The starting design is a nanobody modelled against a phage tail assembly protein, possibly just one domain of it. Every structure and outcome here is a model prediction, and experiments might show something different.

Target sequence: MARYDHEKLIEGLNNLTGFDFTKAELRVRREGDVMPDITFSKRFQAEIAAIALKESAKVLMTMPISDFAEMCAEVGVFLLRGSAEKKGLHLDNNAEELPSDLESAEA

Starting nanobody: QVQLVESGGGLVQPGGRLRLSCAASGFTFSKYSMQWYRQSPGTERELVAAIGNKGEVLDYGDSVKGRFTISRDNAKTTVYLEMNSLKPEDTATYYCSAFINGEFYWGRGTQVTVSS

Numbering runs sequentially along each chain and follows no antibody scheme. The nanobody sits against a short stretch of target helix and the loops around it. In CDR3, binder F99 rests on target V59, L60 and M63, binder F104 lies against target E55 and V59, and binder N101 reaches target A2. In CDR1, binder Q35 also touches target V59, and binder S33 hydrogen-bonds to target T62. Further polar links surround this nonpolar centre. The binder's framework Y37 hydrogen-bonds to target E55, its framework E44 forms a salt bridge with target K54, and its CDR2 residue D59 hydrogen-bonds to target S56.

Each mutant carries one swap in the binder and is compared with the current lead, which at the outset is the starting design.

Take the N101L mutant: it is predicted to bind the target about the same. The CDR3 asparagine touches target A2, whereas leucine lies against target P64. A proline ring suits a nonpolar neighbour, but one contact seems simply to replace another. The starting design remains the current lead.

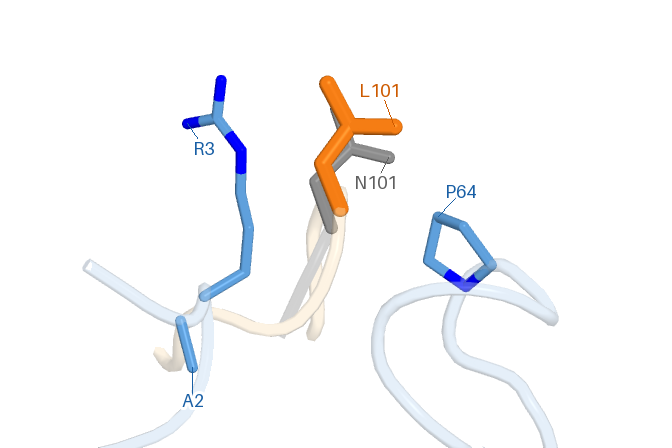
The N101L swap near target A2, R3 and P64, with the old side chain in gray, the new one in orange and target residues in blue. Here and below, any dashes link polar atoms that lie close in one sampled model; the text counts only contacts that most of the models share.

Try F99H, and binding drops, per the model. Phenylalanine covers target V59, L60 and M63, while the histidine mutant cannot be placed reliably on the target. Histidine keeps a flat ring, but a smaller and more polar one, which probably suits these greasy side chains less well. F99 stays.

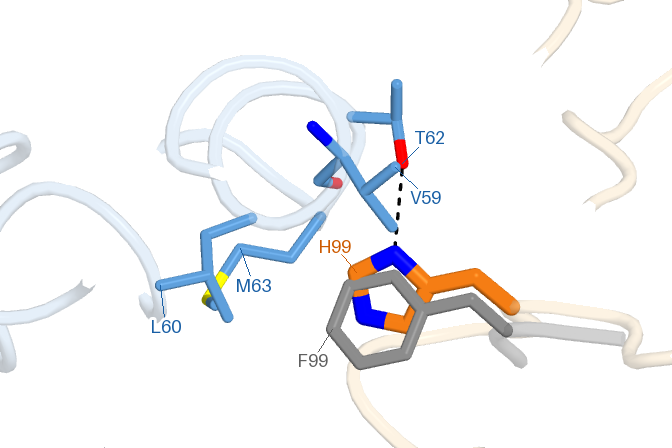
The F99H swap with target V59, L60, T62 and M63.

With Y32W in place, the binder is expected to hold the target more tightly. The CDR1 tyrosine has no consistent partner, but tryptophan reaches target P64. Aromatic faces pack well against proline, and the larger ring system plausibly spans a gap that tyrosine leaves open. This mutant becomes the current lead.

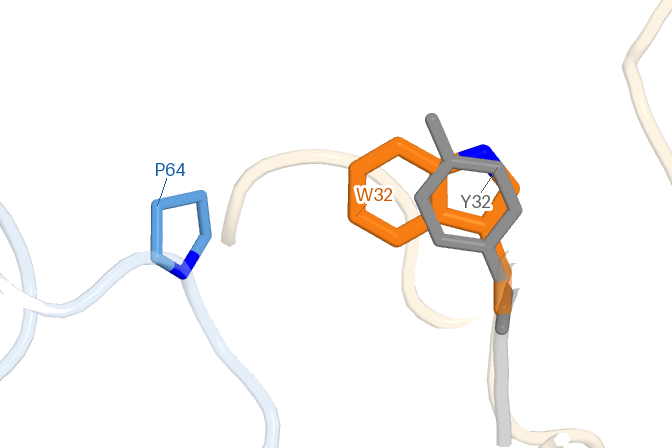
The Y32W swap beside target P64.

Here is the picture for G102L: predicted binding is far worse. The glycine, in CDR3, only grazes target R3, Y4, M63 and P64, and with leucine no dependable binding arrangement emerges. Glycine has no side chain, so even light contact suggests that the backbone runs close to the target, perhaps too close for leucine. The swap is dropped.

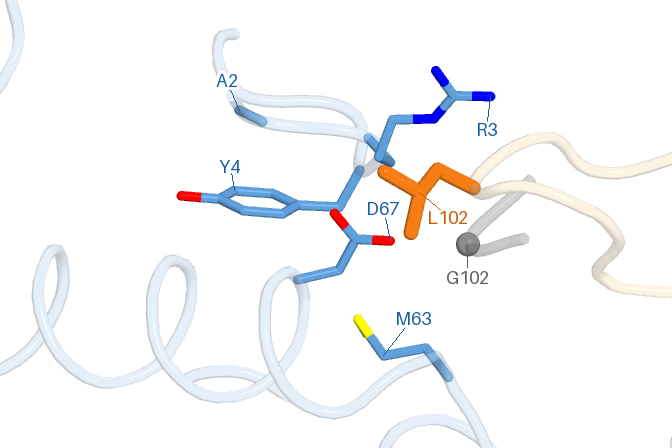
The G102L mutant laid onto the earlier design's pose, with target A2, R3, Y4, M63 and D67.

Try G102D, and computed binding falls steeply. Glycine's light contacts give way to an uncertain placement of the whole binder. Target R3 might look like a partner for aspartate, but target D67 is also nearby, and fitting a charged group into close quarters is likely costly. The current lead is unchanged.

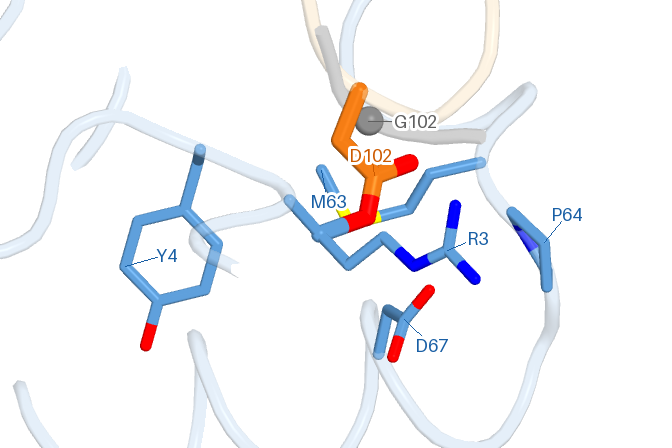
The G102D swap among target R3, Y4, M63, P64 and D67.

Once L47Y is introduced, the binder is predicted to grip the target far more loosely. This framework leucine just brushes target S56, and the tyrosine mutant has no trustworthy fit. So faint a contact does not explain the loss, though a bulky ring could crowd the target loop or neighbouring binder residues. L47 is kept.

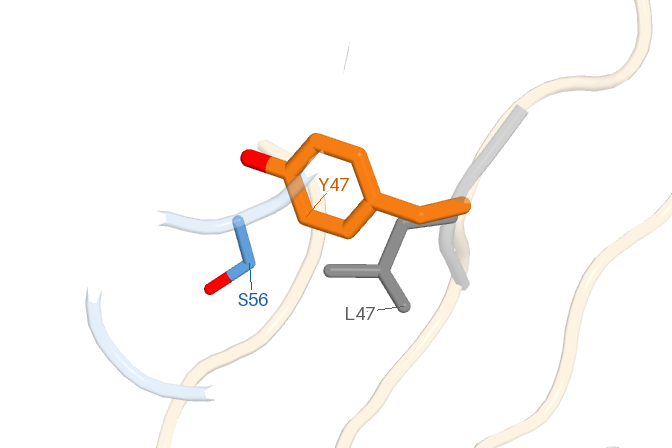
The L47Y mutant superimposed on the earlier design's pose, beside target S56.

For the F99Q mutant, the prediction is much worse binding. The ring that covers target V59, L60 and M63 is gone, and the model cannot settle on a complex. Glutamine's flexible chain ends in an amide that needs hydrogen-bond partners, which these nonpolar side chains are unlikely to supply. Phenylalanine remains.

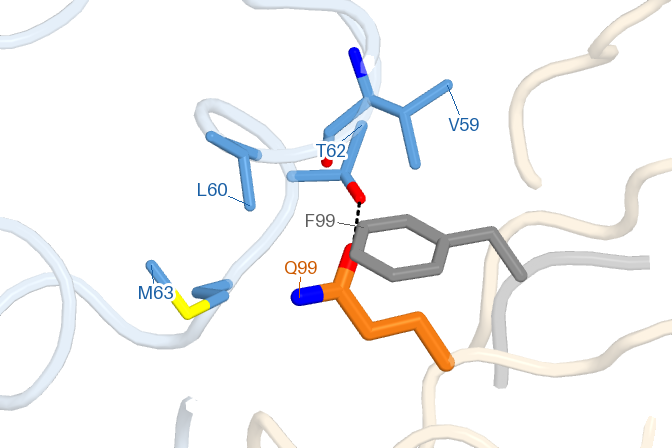
The F99Q swap facing target V59, L60, T62 and M63.

Try G102A, and binding rises, per the model. Where glycine merely skims the surface, alanine nestles against target R3, M63 and D67, and its backbone hydrogen-bonds to the backbone of target Y4. A methyl group seems to fill a space too small for leucine or aspartate, and it may also steady the loop, since alanine allows fewer backbone shapes than glycine. The current lead now carries Y32W and G102A.

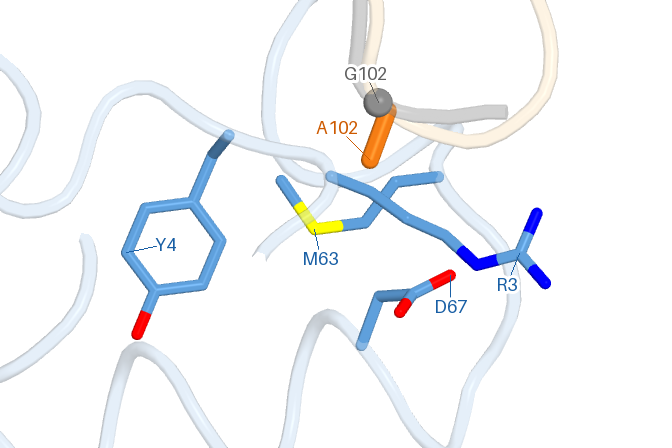
The G102A swap with target R3, Y4, M63 and D67.

With F99V in place, the binder is expected to hold on far more weakly. Phenylalanine's packing against target V59, L60 and M63 gives way to no convincing arrangement. Valine is nonpolar but short and branched, so greasiness alone appears insufficient, and the position probably needs the reach and breadth of the ring too. The swap is discarded.

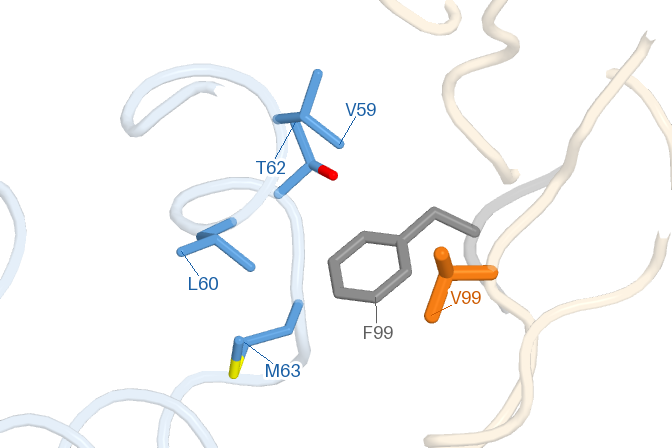
The F99V mutant laid onto the earlier design's pose, with target V59, L60, T62 and M63.

Here is how A50G fares: predicted binding is about the same. Alanine and glycine alike make only glancing contact with target V59 from this CDR2 position. Elsewhere, binder L58 comes to rest on target V59 and binder F104 picks up target L60, with no clear net benefit. Extra contacts need not mean a better design, and the current lead keeps A50.

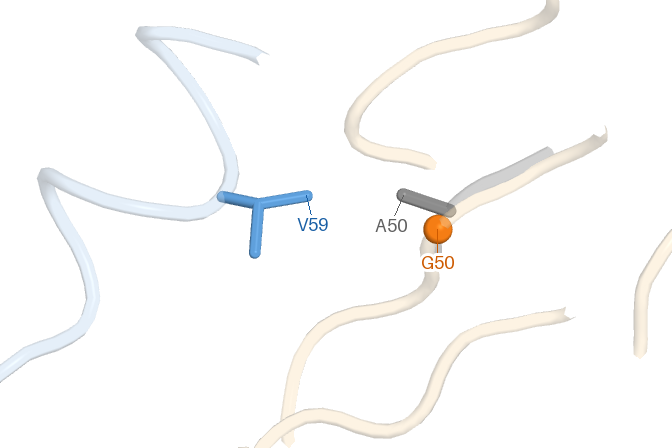
The A50G swap next to target V59.

Try F104L, and modelled binding drops sharply. The CDR3 phenylalanine lies against target E55 and V59, whereas the leucine mutant finds no reliable position. A broad ring can cover both a valine and the carbon stem of a glutamate, and leucine presumably cannot reproduce that flat surface. F104 stays.

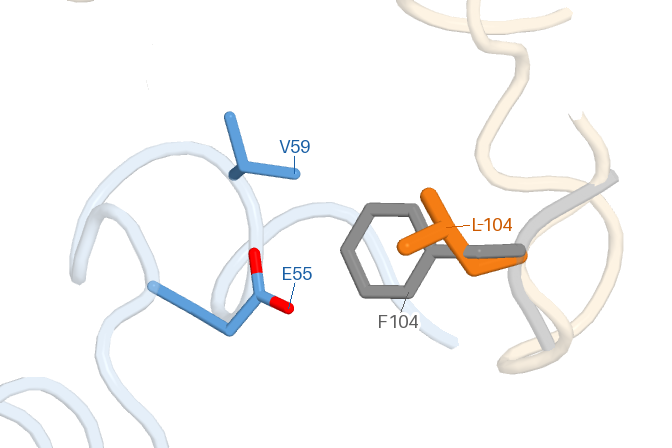
The F104L swap with target E55 and V59.

Once A102Q is introduced, the binder is predicted to attach far more loosely. Alanine has close contacts with target R3, M63 and D67 and a backbone bond to target Y4, but with glutamine the complex is poorly defined. Nonpolar, acidic and neutral polar side chains larger than alanine have all fared badly here, which points to size as the limit. Alanine is retained.

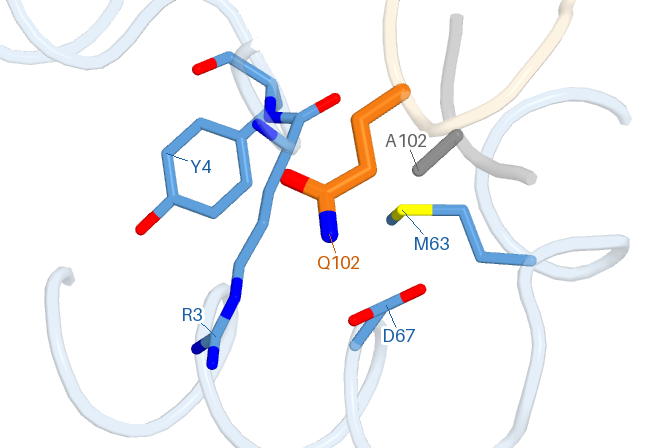
The A102Q swap among target R3, Y4, M63 and D67.

Take the F99E mutant: it is predicted to bind far worse. No credible placement replaces phenylalanine's contacts with target V59, L60 and M63. Burying a carboxylate there would mean stripping away its water with little in return, a likely penalty on top of losing the ring. The current lead stands.

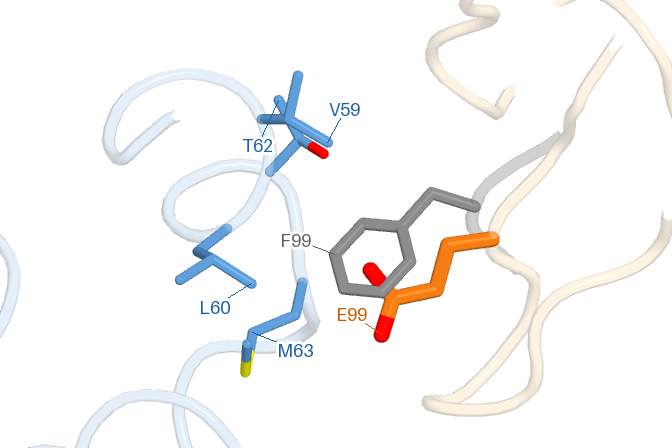
The F99E mutant superimposed on the earlier design's pose, with target V59, L60, T62 and M63.

Try N101F, and binding declines, per the model. In the current lead, the asparagine sits lightly by target R3, P64 and D67. Phenylalanine packs against target P64, but the binder shifts on the target, so the local gain may come at the expense of the wider fit. N101 is kept.

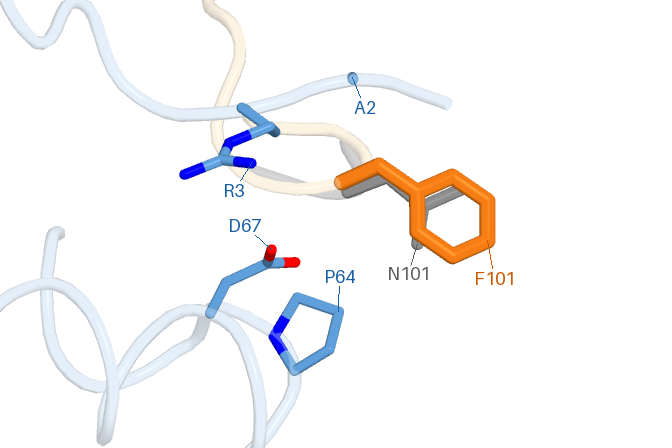
The N101F swap near target A2, R3, P64 and D67.

With N101Y in place, the binder is expected to hold the target more loosely. Tyrosine turns asparagine's faint contacts into packing against target R3 and P64, yet the binder again moves. With or without a hydroxyl, a large ring here seems to fit only by disturbing the interface. The swap is not carried forward.

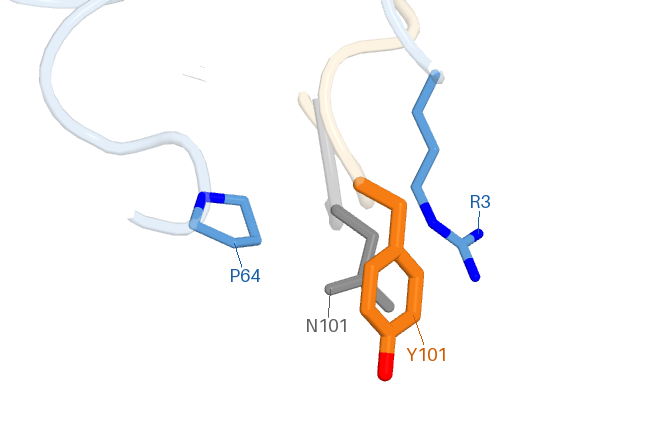
The N101Y swap with target R3 and P64.

For N101I, the prediction is far worse binding. Asparagine's slight touch on target R3, P64 and D67 gives way to an unresolved placement. The contacts do not explain why isoleucine fares so much worse than leucine did. Branching next to the backbone might strain the loop, but leucine was tested before Y32W and G102A, so the comparison is imperfect. Asparagine stays.

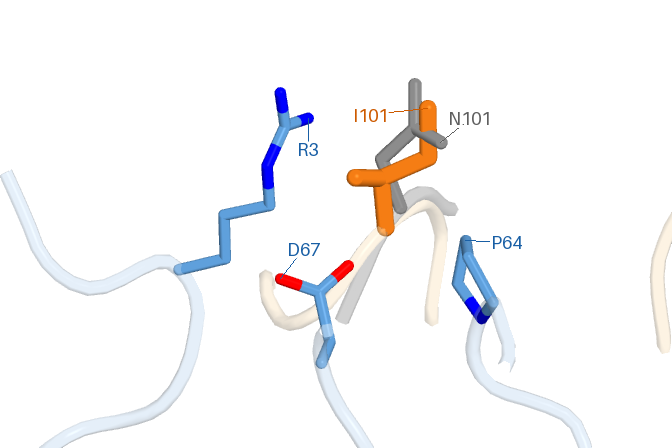
The N101I mutant laid onto the earlier design's pose, with target R3, P64 and D67.

Try E103Q, and predicted binding rises. The CDR3 glutamate hardly meets target R3, whereas glutamine hydrogen-bonds to that residue's backbone, and binder N101 now packs against the same arginine. Removing a negative charge beside an arginine sounds unhelpful, but no salt bridge is there to lose. An amide can donate a hydrogen bond as a carboxylate cannot, which may account for the gain. This mutant becomes the current lead.

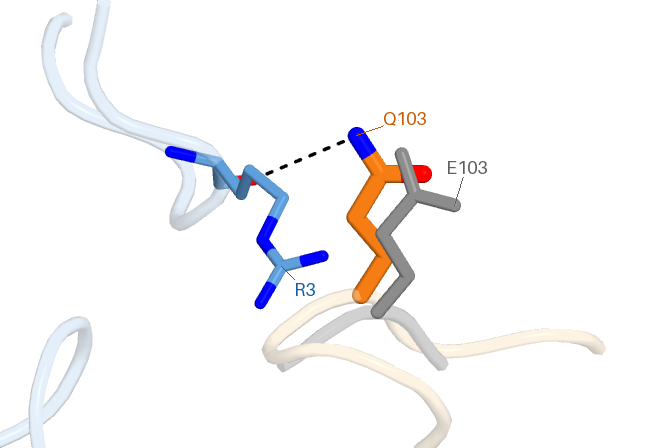
The E103Q swap beside target R3.

The best design overall combines Y32W, G102A and E103Q. It is predicted to bind far better than the starting design, and its interface is modelled with confidence.

Final nanobody: QVQLVESGGGLVQPGGRLRLSCAASGFTFSKWSMQWYRQSPGTERELVAAIGNKGEVLDYGDSVKGRFTISRDNAKTTVYLEMNSLKPEDTATYYCSAFINAQFYWGRGTQVTVSS

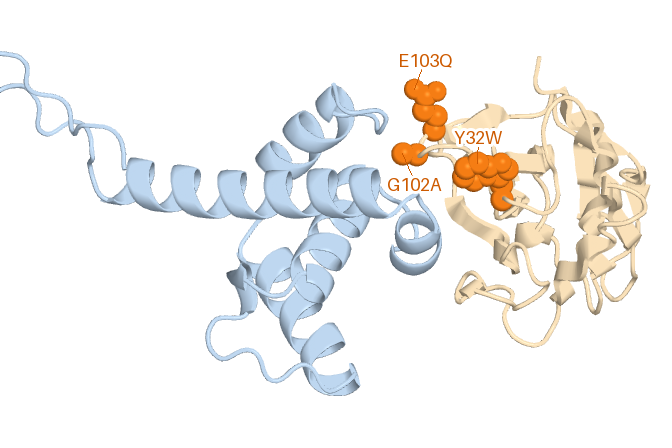
The whole final complex, with the target in pale blue, the binder in pale orange and the side chains that differ from the start as orange spheres.

For this target, the predictions favor an aromatic core, with binder F99 over target V59, L60 and M63, and binder F104 against target E55 and V59. At the edge, they favor tryptophan at binder position 32 to reach target P64. By the target's N-terminal loop, they favor compact or polar residues: alanine at binder position 102, fitted against target R3, Y4, M63 and D67, and amides at 101 and 103, which both hydrogen-bond to target R3 in the final model.

The surrounding contacts also persist, pairing binder S33 with target T62, Q35 with V59, Y37 with E55, E44 with K54 and D59 with S56. None of these binder residues is swapped, so their individual worth is untested.

On the binder, the predictions argue against smaller or polar replacements for F99, leucine at 104, side chains larger than alanine at 102, aromatic rings or isoleucine at 101, and tyrosine at 47. They favor keeping the phenylalanine core intact and adding contacts around it that fit without displacing the binder.